User: This site poses a mixed chemical problem. Acidic side chains sit beside greasy ones, with a few polar groups and an arginine nearby, so a binder has to answer negative charge and oily surface within one small footprint. The target is a DUF4919 domain-containing protein from Actinomycetes, and the binder is a nanobody. Numbering simply runs along each chain, not by an antibody scheme.

Target sequence: MSFDQSMETYALDPTPEHLEVLQRDIMALPDYDPLVQIAAVTTPLQQAGDHQGIVDALTSRMPGLFLAPGAHARLFRAYTELGDQAAADRERKFALLSMDAIRSSGTGEEEHPFRVLRVEDQYEVLAALGQHPSSQRTLSDERGDFDVHTVGEDREVWFELLWRERDRED
Starting nanobody: EVQLVESGGGLVQAGESLRLSCAASGSISNFLFIGWYRQPPGKQREGVAAIPKSGRTYYAESVKGRFAISKANAKNTVYLQMNSLRPEDTAVYYCKVNTGTAAYWGQGTQVTVSS

How does the starting nanobody meet the site?

Model: Mostly through polar contacts. In its first binding loop (CDR1), Leu32 packs against target Thr59 and Phe33 against Ser60. In CDR2, Arg56 forms a salt bridge with target Asp50, while Tyr58 packs on and hydrogen-bonds to Asp56. In CDR3, Lys96 pairs with target Asp31, Asn98 hydrogen-bonds to the backbone of Thr59 and Met62, and Thr101 rests on Met7. All of this is computed, not measured: the structures are models, and each change in binding reflects how a structure prediction model scores that variant's interface.

User: Take a design with three substitutions: Phe33 to Gln in CDR1, Ser54 to Ala in CDR2 and Thr101 to Ser in CDR3. What happens?

Model: It is predicted to weaken binding, so the starting nanobody remains the working design. Phe33 had packed on target Ser60, Ser54 had touched Gln52 and bonded to Asp56, and Thr101 had covered Met7. The model places none of the replacements reliably. One likely factor is that Ser101 has less nonpolar surface to offer Met7, but the three effects can't be separated.

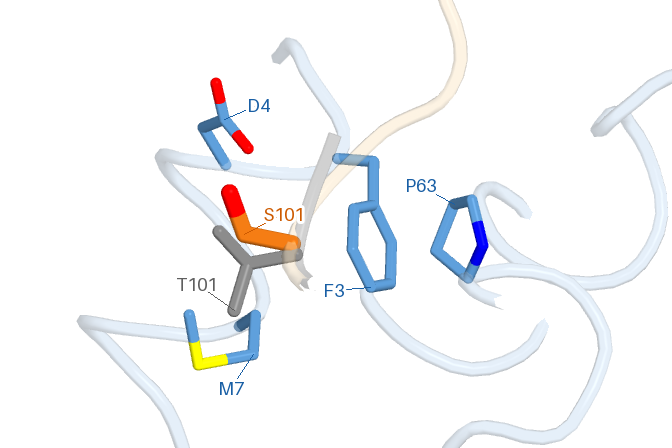
Thr101 to Ser, laid onto the earlier design's pose, with the old side chain gray, the new one orange and target residues Phe3, Asp4, Met7 and Pro63 blue. These views use one predicted model apiece and draw its polar contacts as dashes; the text counts only contacts that most of the models share.

User: What if Phe33 becomes Ile, with Gly100 to Ile and Thr101 to Ile in CDR3?

Model: This design is predicted to strengthen binding greatly, and it becomes the working design. Ile33 now packs on target Asp56, Thr59 and Ser60, Ile100 lies against Arg90, and Ile101 reaches both Met7 and Phe94. Ser54 loses its contacts with Gln52 and Asp56. The added nonpolar surface in CDR3 probably suits the greasy patch, though the trio shares the credit.

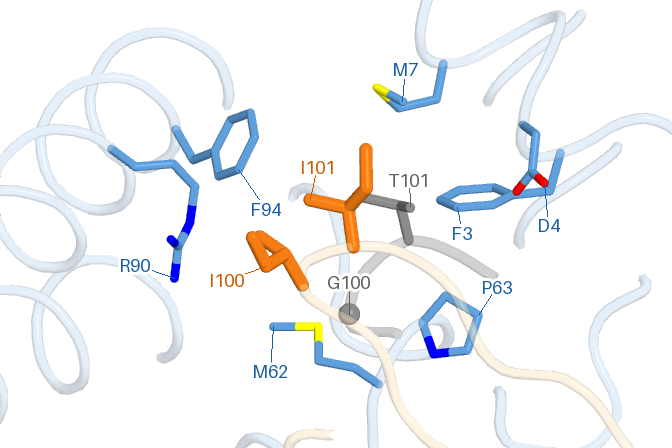
Thr101 to Ile and Gly100 to Ile, near target residues Met7, Met62, Arg90 and Phe94.

User: In CDR2, how about Arg56 to Tyr and Tyr58 to Arg, plus Ala103 to Gly in CDR3?

Model: Binding is predicted to weaken sharply, and the working design stands. Before the change, Arg56 pairs with target Asp50 and Tyr58 holds Asp56, while Ala103 makes only slight contact with Met62 and Pro63. None of the new residues has a dependable placement. Tyr56 carries no positive charge to offer Asp50, which may be part of the loss.

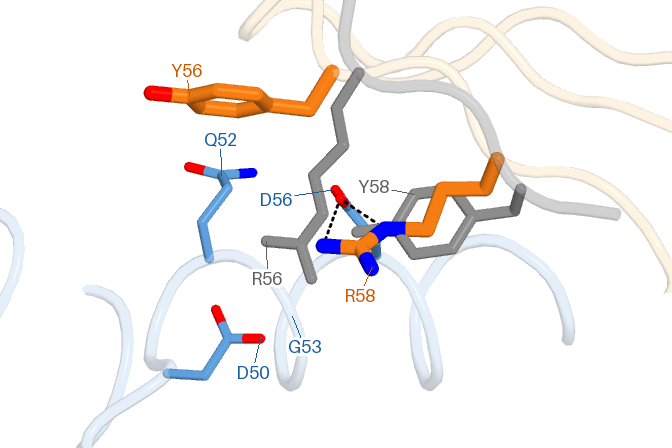
Tyr58 to Arg and Arg56 to Tyr, near target residues Asp50, Gln52, Gly53 and Asp56.

User: Consider Tyr58 to Phe, Asn98 to Asp and Tyr104 to Gly together.

Model: Again the prediction is much weaker binding, so nothing is carried forward. Tyr58 bonds to target Asp56, Asn98 bonds to the backbone of Thr59 and Met62, and Tyr104 only grazes Asp4. Phe58 keeps the ring but lacks the hydroxyl, a plausible contributor. The model gives no trustworthy contacts for the new side chains.

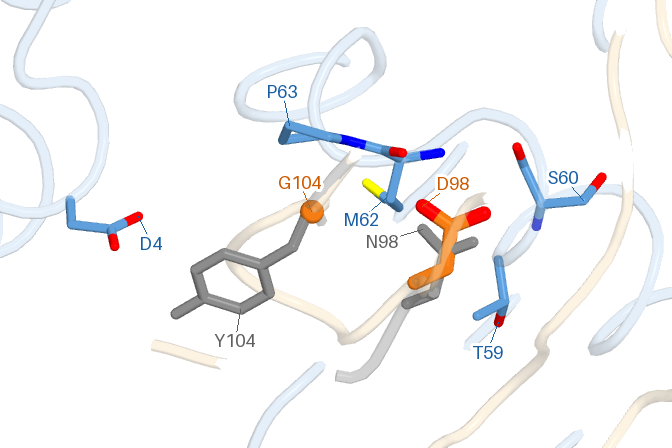
Asn98 to Asp and Tyr104 to Gly, laid onto the earlier design's pose, near target residues Asp4, Thr59, Ser60, Met62 and Pro63.

User: And Ile33 to Val, Asn98 to Ile and Ala102 to Val?

Model: That design is predicted to weaken binding by a large margin, leaving the working design unchanged. Ile33 packs on target Asp56, Thr59 and Ser60, and Ala102 lightly meets Asp4 and Pro63. The likeliest visible problem is at 98, where an isoleucine side chain cannot replace Asn98's hydrogen bonds to the Thr59 and Met62 backbone. Still, the three changes arrive together.

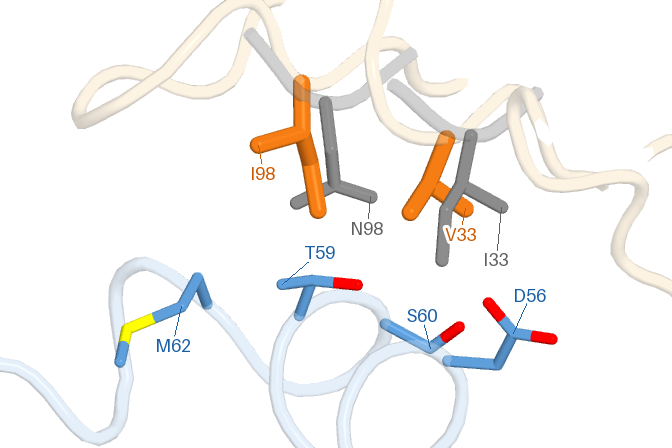
Asn98 to Ile and Ile33 to Val, near target residues Asp56, Thr59, Ser60 and Met62.

User: Now a single substitution in CDR3: Ile101 to Thr.

Model: On its own, it is predicted to weaken binding severely, and Ile101 stays. The isoleucine packs on target Met7 and Phe94; the threonine keeps Met7 but loses Phe94. Threonine is smaller and more polar, so it probably fills this greasy patch less well. Here the effect belongs to position 101 alone.

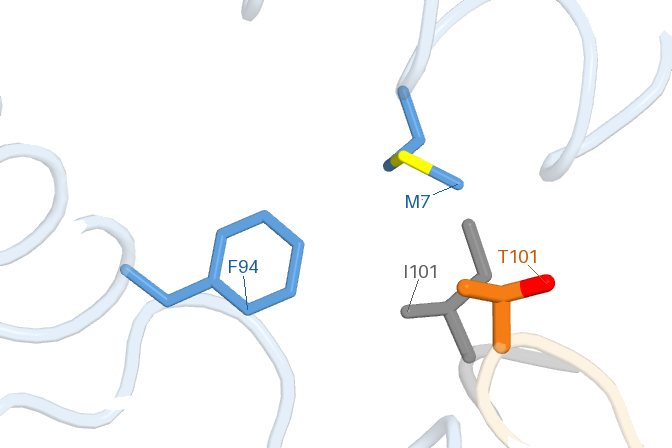
Ile101 to Thr, near target residues Met7 and Phe94.

User: Could a bigger side chain work there? Try Ile101 to Tyr, with Asn98 to Thr and Tyr104 to Gly.

Model: This too is predicted to weaken binding strongly, so the working design is kept. Yet Tyr101 gains plenty: it packs on target Met62, Phe66, Arg90 and Phe94 and hydrogen-bonds to Arg90 and Glu91. Meanwhile Thr98 has only slight contact with Thr59 and Met62, Gly104 has no lasting contact, and Leu32 comes off Thr59. Losing Asn98's hydrogen bonds may outweigh the gains, but the design cannot prove it.

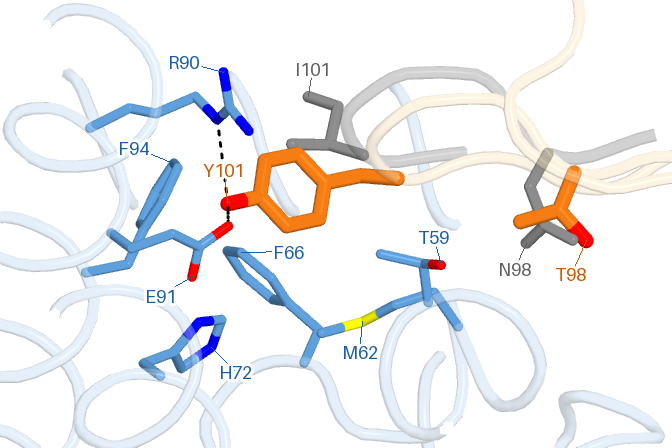
Ile101 to Tyr and Asn98 to Thr, near target residues Thr59, Met62, Phe66, Arg90, Glu91 and Phe94.

User: What does Lys96 to Tyr do by itself?

Model: It is predicted to weaken binding sharply, and Lys96 is retained. That lysine forms a salt bridge with target Asp31 and hydrogen-bonds to the backbone of Ser60 and Met62. Tyrosine is neutral, so it cannot replace the charge pairing, which likely accounts for some of the drop. Its own position is uncertain in the model.

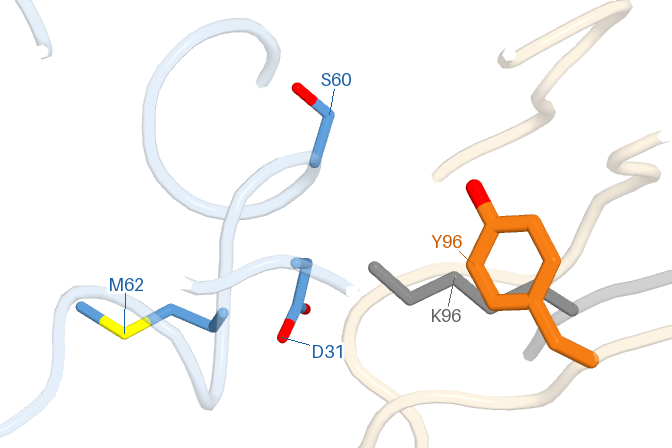
Lys96 to Tyr, near target residues Asp31, Ser60 and Met62.

User: Next, Leu32 to Asp, Arg56 to Phe and Tyr58 to Met.

Model: Much weaker binding is predicted, and the working design holds. Leu32 packs on target Thr59, Arg56 pairs with Asp50, and Tyr58 engages Asp56. Replacing Arg56 with phenylalanine removes a positive charge facing an acid, a probable cost. The replacements have no settled placement, and their shares of the loss are unknown.

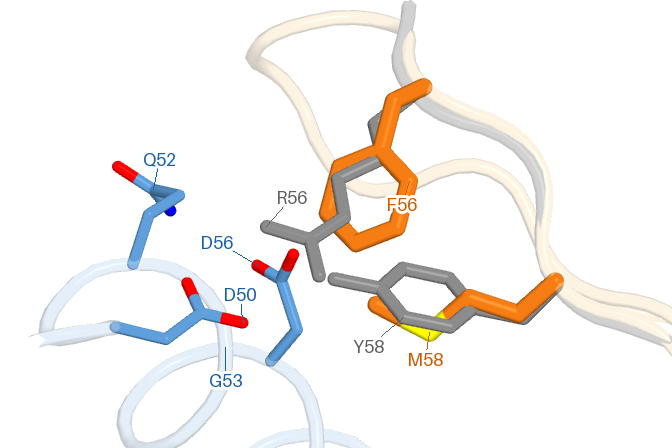
Tyr58 to Met and Arg56 to Phe, laid onto the earlier design's pose, near target residues Asp50, Gln52, Gly53 and Asp56.

User: How about Asn98 to Pro, Ala103 to Ile and Tyr104 to Trp in CDR3?

Model: The prediction is a large weakening, so these substitutions are dropped. Ala103 and Tyr104 make only light contacts, with target Met62 and Pro63 and with Asp4, whereas Asn98 bonds to the Thr59 and Met62 backbone. A proline side chain cannot make those hydrogen bonds, which may matter here, though the bulkier neighbors could contribute too.

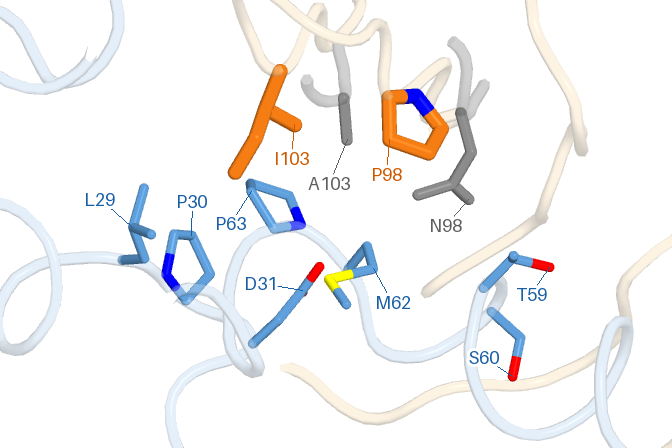
Asn98 to Pro and Ala103 to Ile, near target residues Asp31, Thr59, Ser60, Met62 and Pro63.

User: Then Leu32 to Lys, Ile33 to Thr and Tyr58 to Phe?

Model: This design is predicted to weaken binding heavily, and the working design persists. Leu32 and Ile33 both pack on target Thr59, with Ile33 also covering Asp56 and Ser60; Tyr58 bonds to Asp56. Thr33 offers less nonpolar surface than isoleucine, a possible factor. No contact of the new residues can be read with confidence.

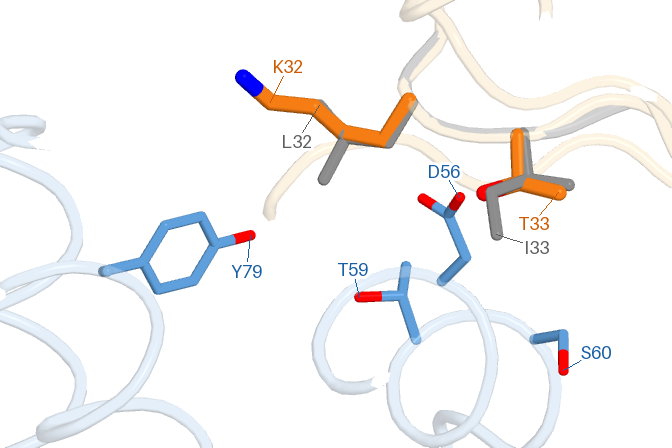
Ile33 to Thr and Leu32 to Lys, laid onto the earlier design's pose, near target residues Asp56, Thr59, Ser60 and Tyr79.

User: Try one substitution in CDR2: Pro52 to Ala.

Model: It is predicted to strengthen binding, and Ala52 enters the working design. The contacts don't explain why: Pro52 packs on target Asp56, while the smaller Ala52 hardly meets it. What the prediction does suggest is that the proline's packing is dispensable.

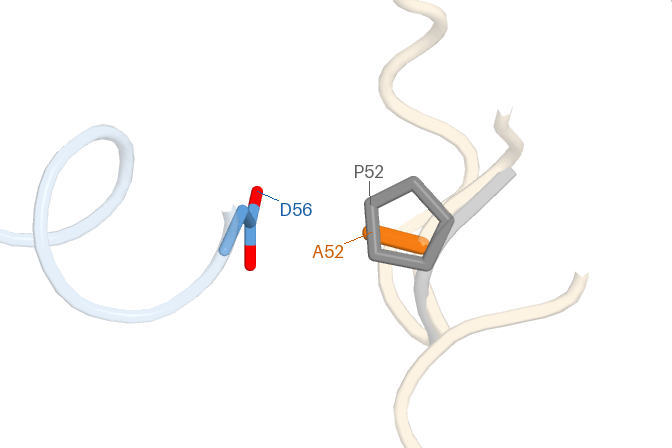
Pro52 to Ala, near target residue Asp56.

User: With Ala52 in place, what about Ile100 to Val, Ala102 to Lys and Tyr104 to Arg?

Model: Binding is predicted to strengthen again, and all three join the working design. Val100 still packs on target Arg90. Lys102 packs on Asp4, Met7 and Glu8 and forms a salt bridge with Glu8, while Arg104 forms one with Asp4. Ile101 also gains Met62. The new positive charges plausibly suit this acidic edge, though no variant separates the three.

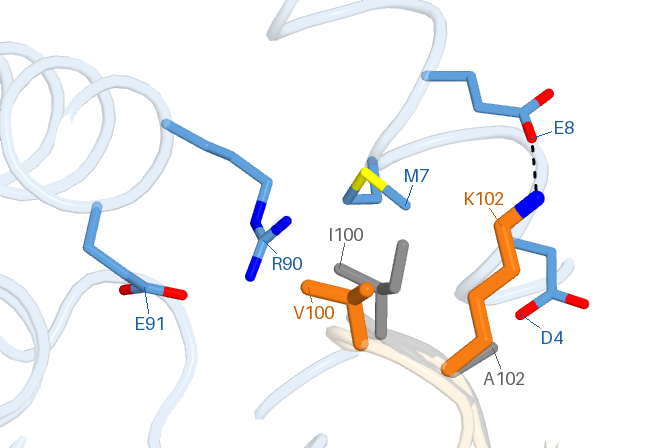
Ala102 to Lys and Ile100 to Val, near target residues Asp4, Met7, Glu8, Arg90 and Glu91.

User: Suppose Ala52 becomes Lys, Tyr58 becomes Asn and Lys102 becomes Tyr.

Model: That combination is predicted to weaken binding greatly, so the working design stays put. Ala52 contributes little contact, but Tyr58 holds target Asp56 and Lys102 pairs with Glu8. Tyr102 lacks the charge for that pairing, one likely loss among several possible ones. The model leaves the new side chains unresolved.

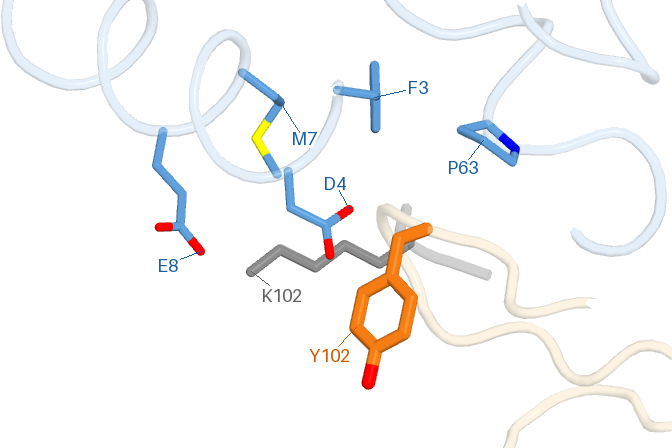
Lys102 to Tyr, laid onto the earlier design's pose, near target residues Phe3, Asp4, Met7, Glu8 and Pro63.

User: What if only Tyr58 changes, to Arg?

Model: Even alone, it is predicted to weaken binding sharply, and Tyr58 remains. Tyrosine both packs on and hydrogen-bonds to target Asp56. Arginine brings an opposite charge to that acid but no aromatic ring, so charge alone is probably not enough here. The model finds no reliable position for Arg58.

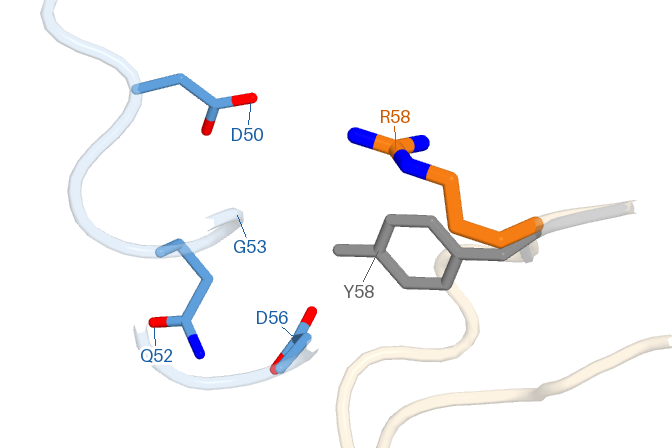
Tyr58 to Arg, laid onto the earlier design's pose, near target residues Asp50, Gln52, Gly53 and Asp56.

User: And Tyr58 to Met, Asn98 to Asp and Arg104 to His?

Model: Binding is predicted to become far weaker, with no change to the working design. At stake are Tyr58's contacts with target Asp56, Asn98's bonds to the Thr59 and Met62 backbone, and Arg104's salt bridge with Asp4. Met58 cannot form the tyrosine's side-chain hydrogen bond, which may contribute, but the losses are entangled.

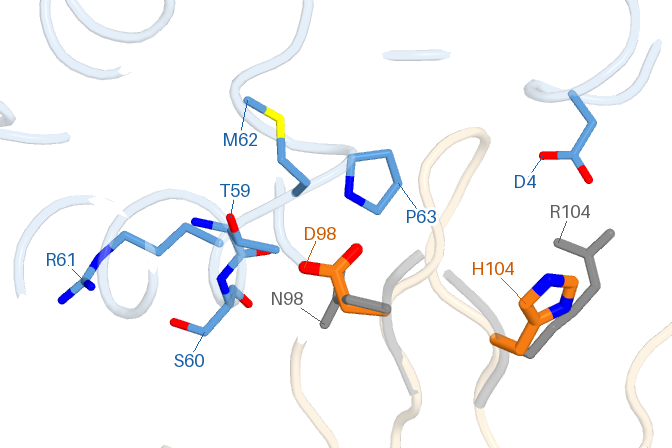
Asn98 to Asp and Arg104 to His, laid onto the earlier design's pose, near target residues Asp4, Thr59, Ser60, Arg61, Met62 and Pro63.

User: Consider Arg56 to His, Ile101 to Arg and Lys102 to Phe.

Model: A steep weakening is predicted, and the working design is unchanged. Ile101 now packs on target Phe3, Met62, Phe66 and Phe94, flanked by Arg56's pairing with Asp50 and Lys102's with Glu8. Putting a charged arginine among those greasy residues is a likely penalty, although all three positions change at once.

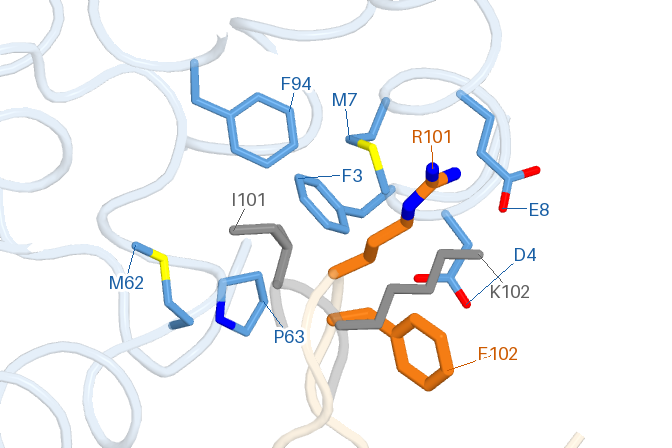
Ile101 to Arg and Lys102 to Phe, laid onto the earlier design's pose, near target residues Phe3, Asp4, Met7, Glu8, Met62, Pro63 and Phe94.

User: What about Val100 to Glu alone?

Model: It is predicted to leave binding essentially unchanged, so Val100 is kept. Both side chains pack on target Arg90. Glutamate's charge is opposite to arginine's, but the model shows no salt bridge, which may be why nothing is gained.

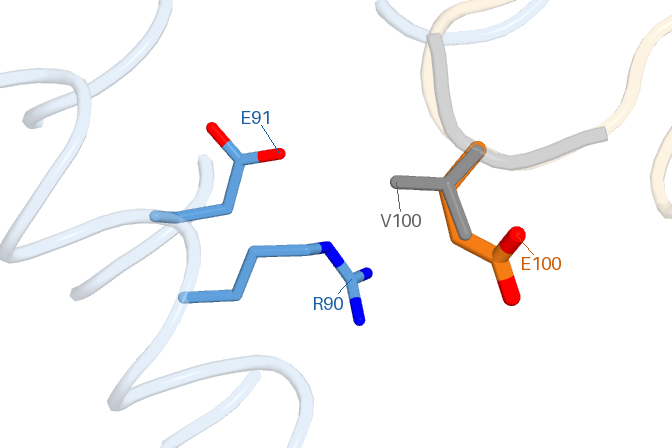
Val100 to Glu, near target residues Arg90 and Glu91.

User: Which design is the overall best, and what does this target want from a binder?

Model: The best is the working design with Ile33, Ala52, Val100, Ile101, Lys102 and Arg104, predicted to bind far more strongly than the starting nanobody.

Final nanobody: EVQLVESGGGLVQAGESLRLSCAASGSISNFLIIGWYRQPPGKQREGVAAIAKSGRTYYAESVKGRFAISKANAKNTVYLQMNSLRPEDTAVYYCKVNTVIKARWGQGTQVTVSS

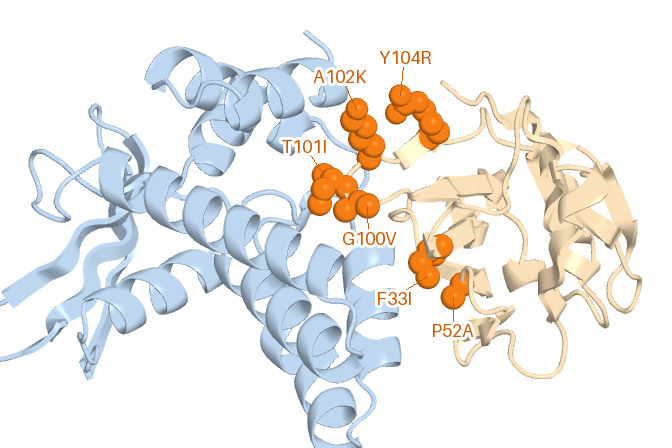
The whole final complex, with the target pale blue, the nanobody pale orange and the side chains that differ from the start shown as orange spheres.

The predictions favor three kinds of chemistry. First, a nonpolar side chain at 101, facing target Phe3, Met62, Phe66 and Phe94: isoleucine does best, and threonine alone is costly. Second, positive charge opposite the acids: Lys96 for Asp31, where the single change to tyrosine is costly, and Arg56 for Asp50, Lys102 for Glu8 and Arg104 for Asp4, where the evidence comes only from combinations. Third, specific polar contacts: Tyr58 at Asp56, where arginine alone fails to substitute, and Asn98 at the Thr59 and Met62 backbone, where every replacement tried accompanies a large predicted loss but never by itself.

Leu32 and Ile33 look worth keeping for their packing around Thr59, with the same caution about combined changes. Position 100 tolerates valine or glutamate against Arg90, and position 52 favors alanine over proline. What the predictions advise against is polar or charged residues at 101, and giving up the positive charge at 96 or the tyrosine at 58 in search of new contacts.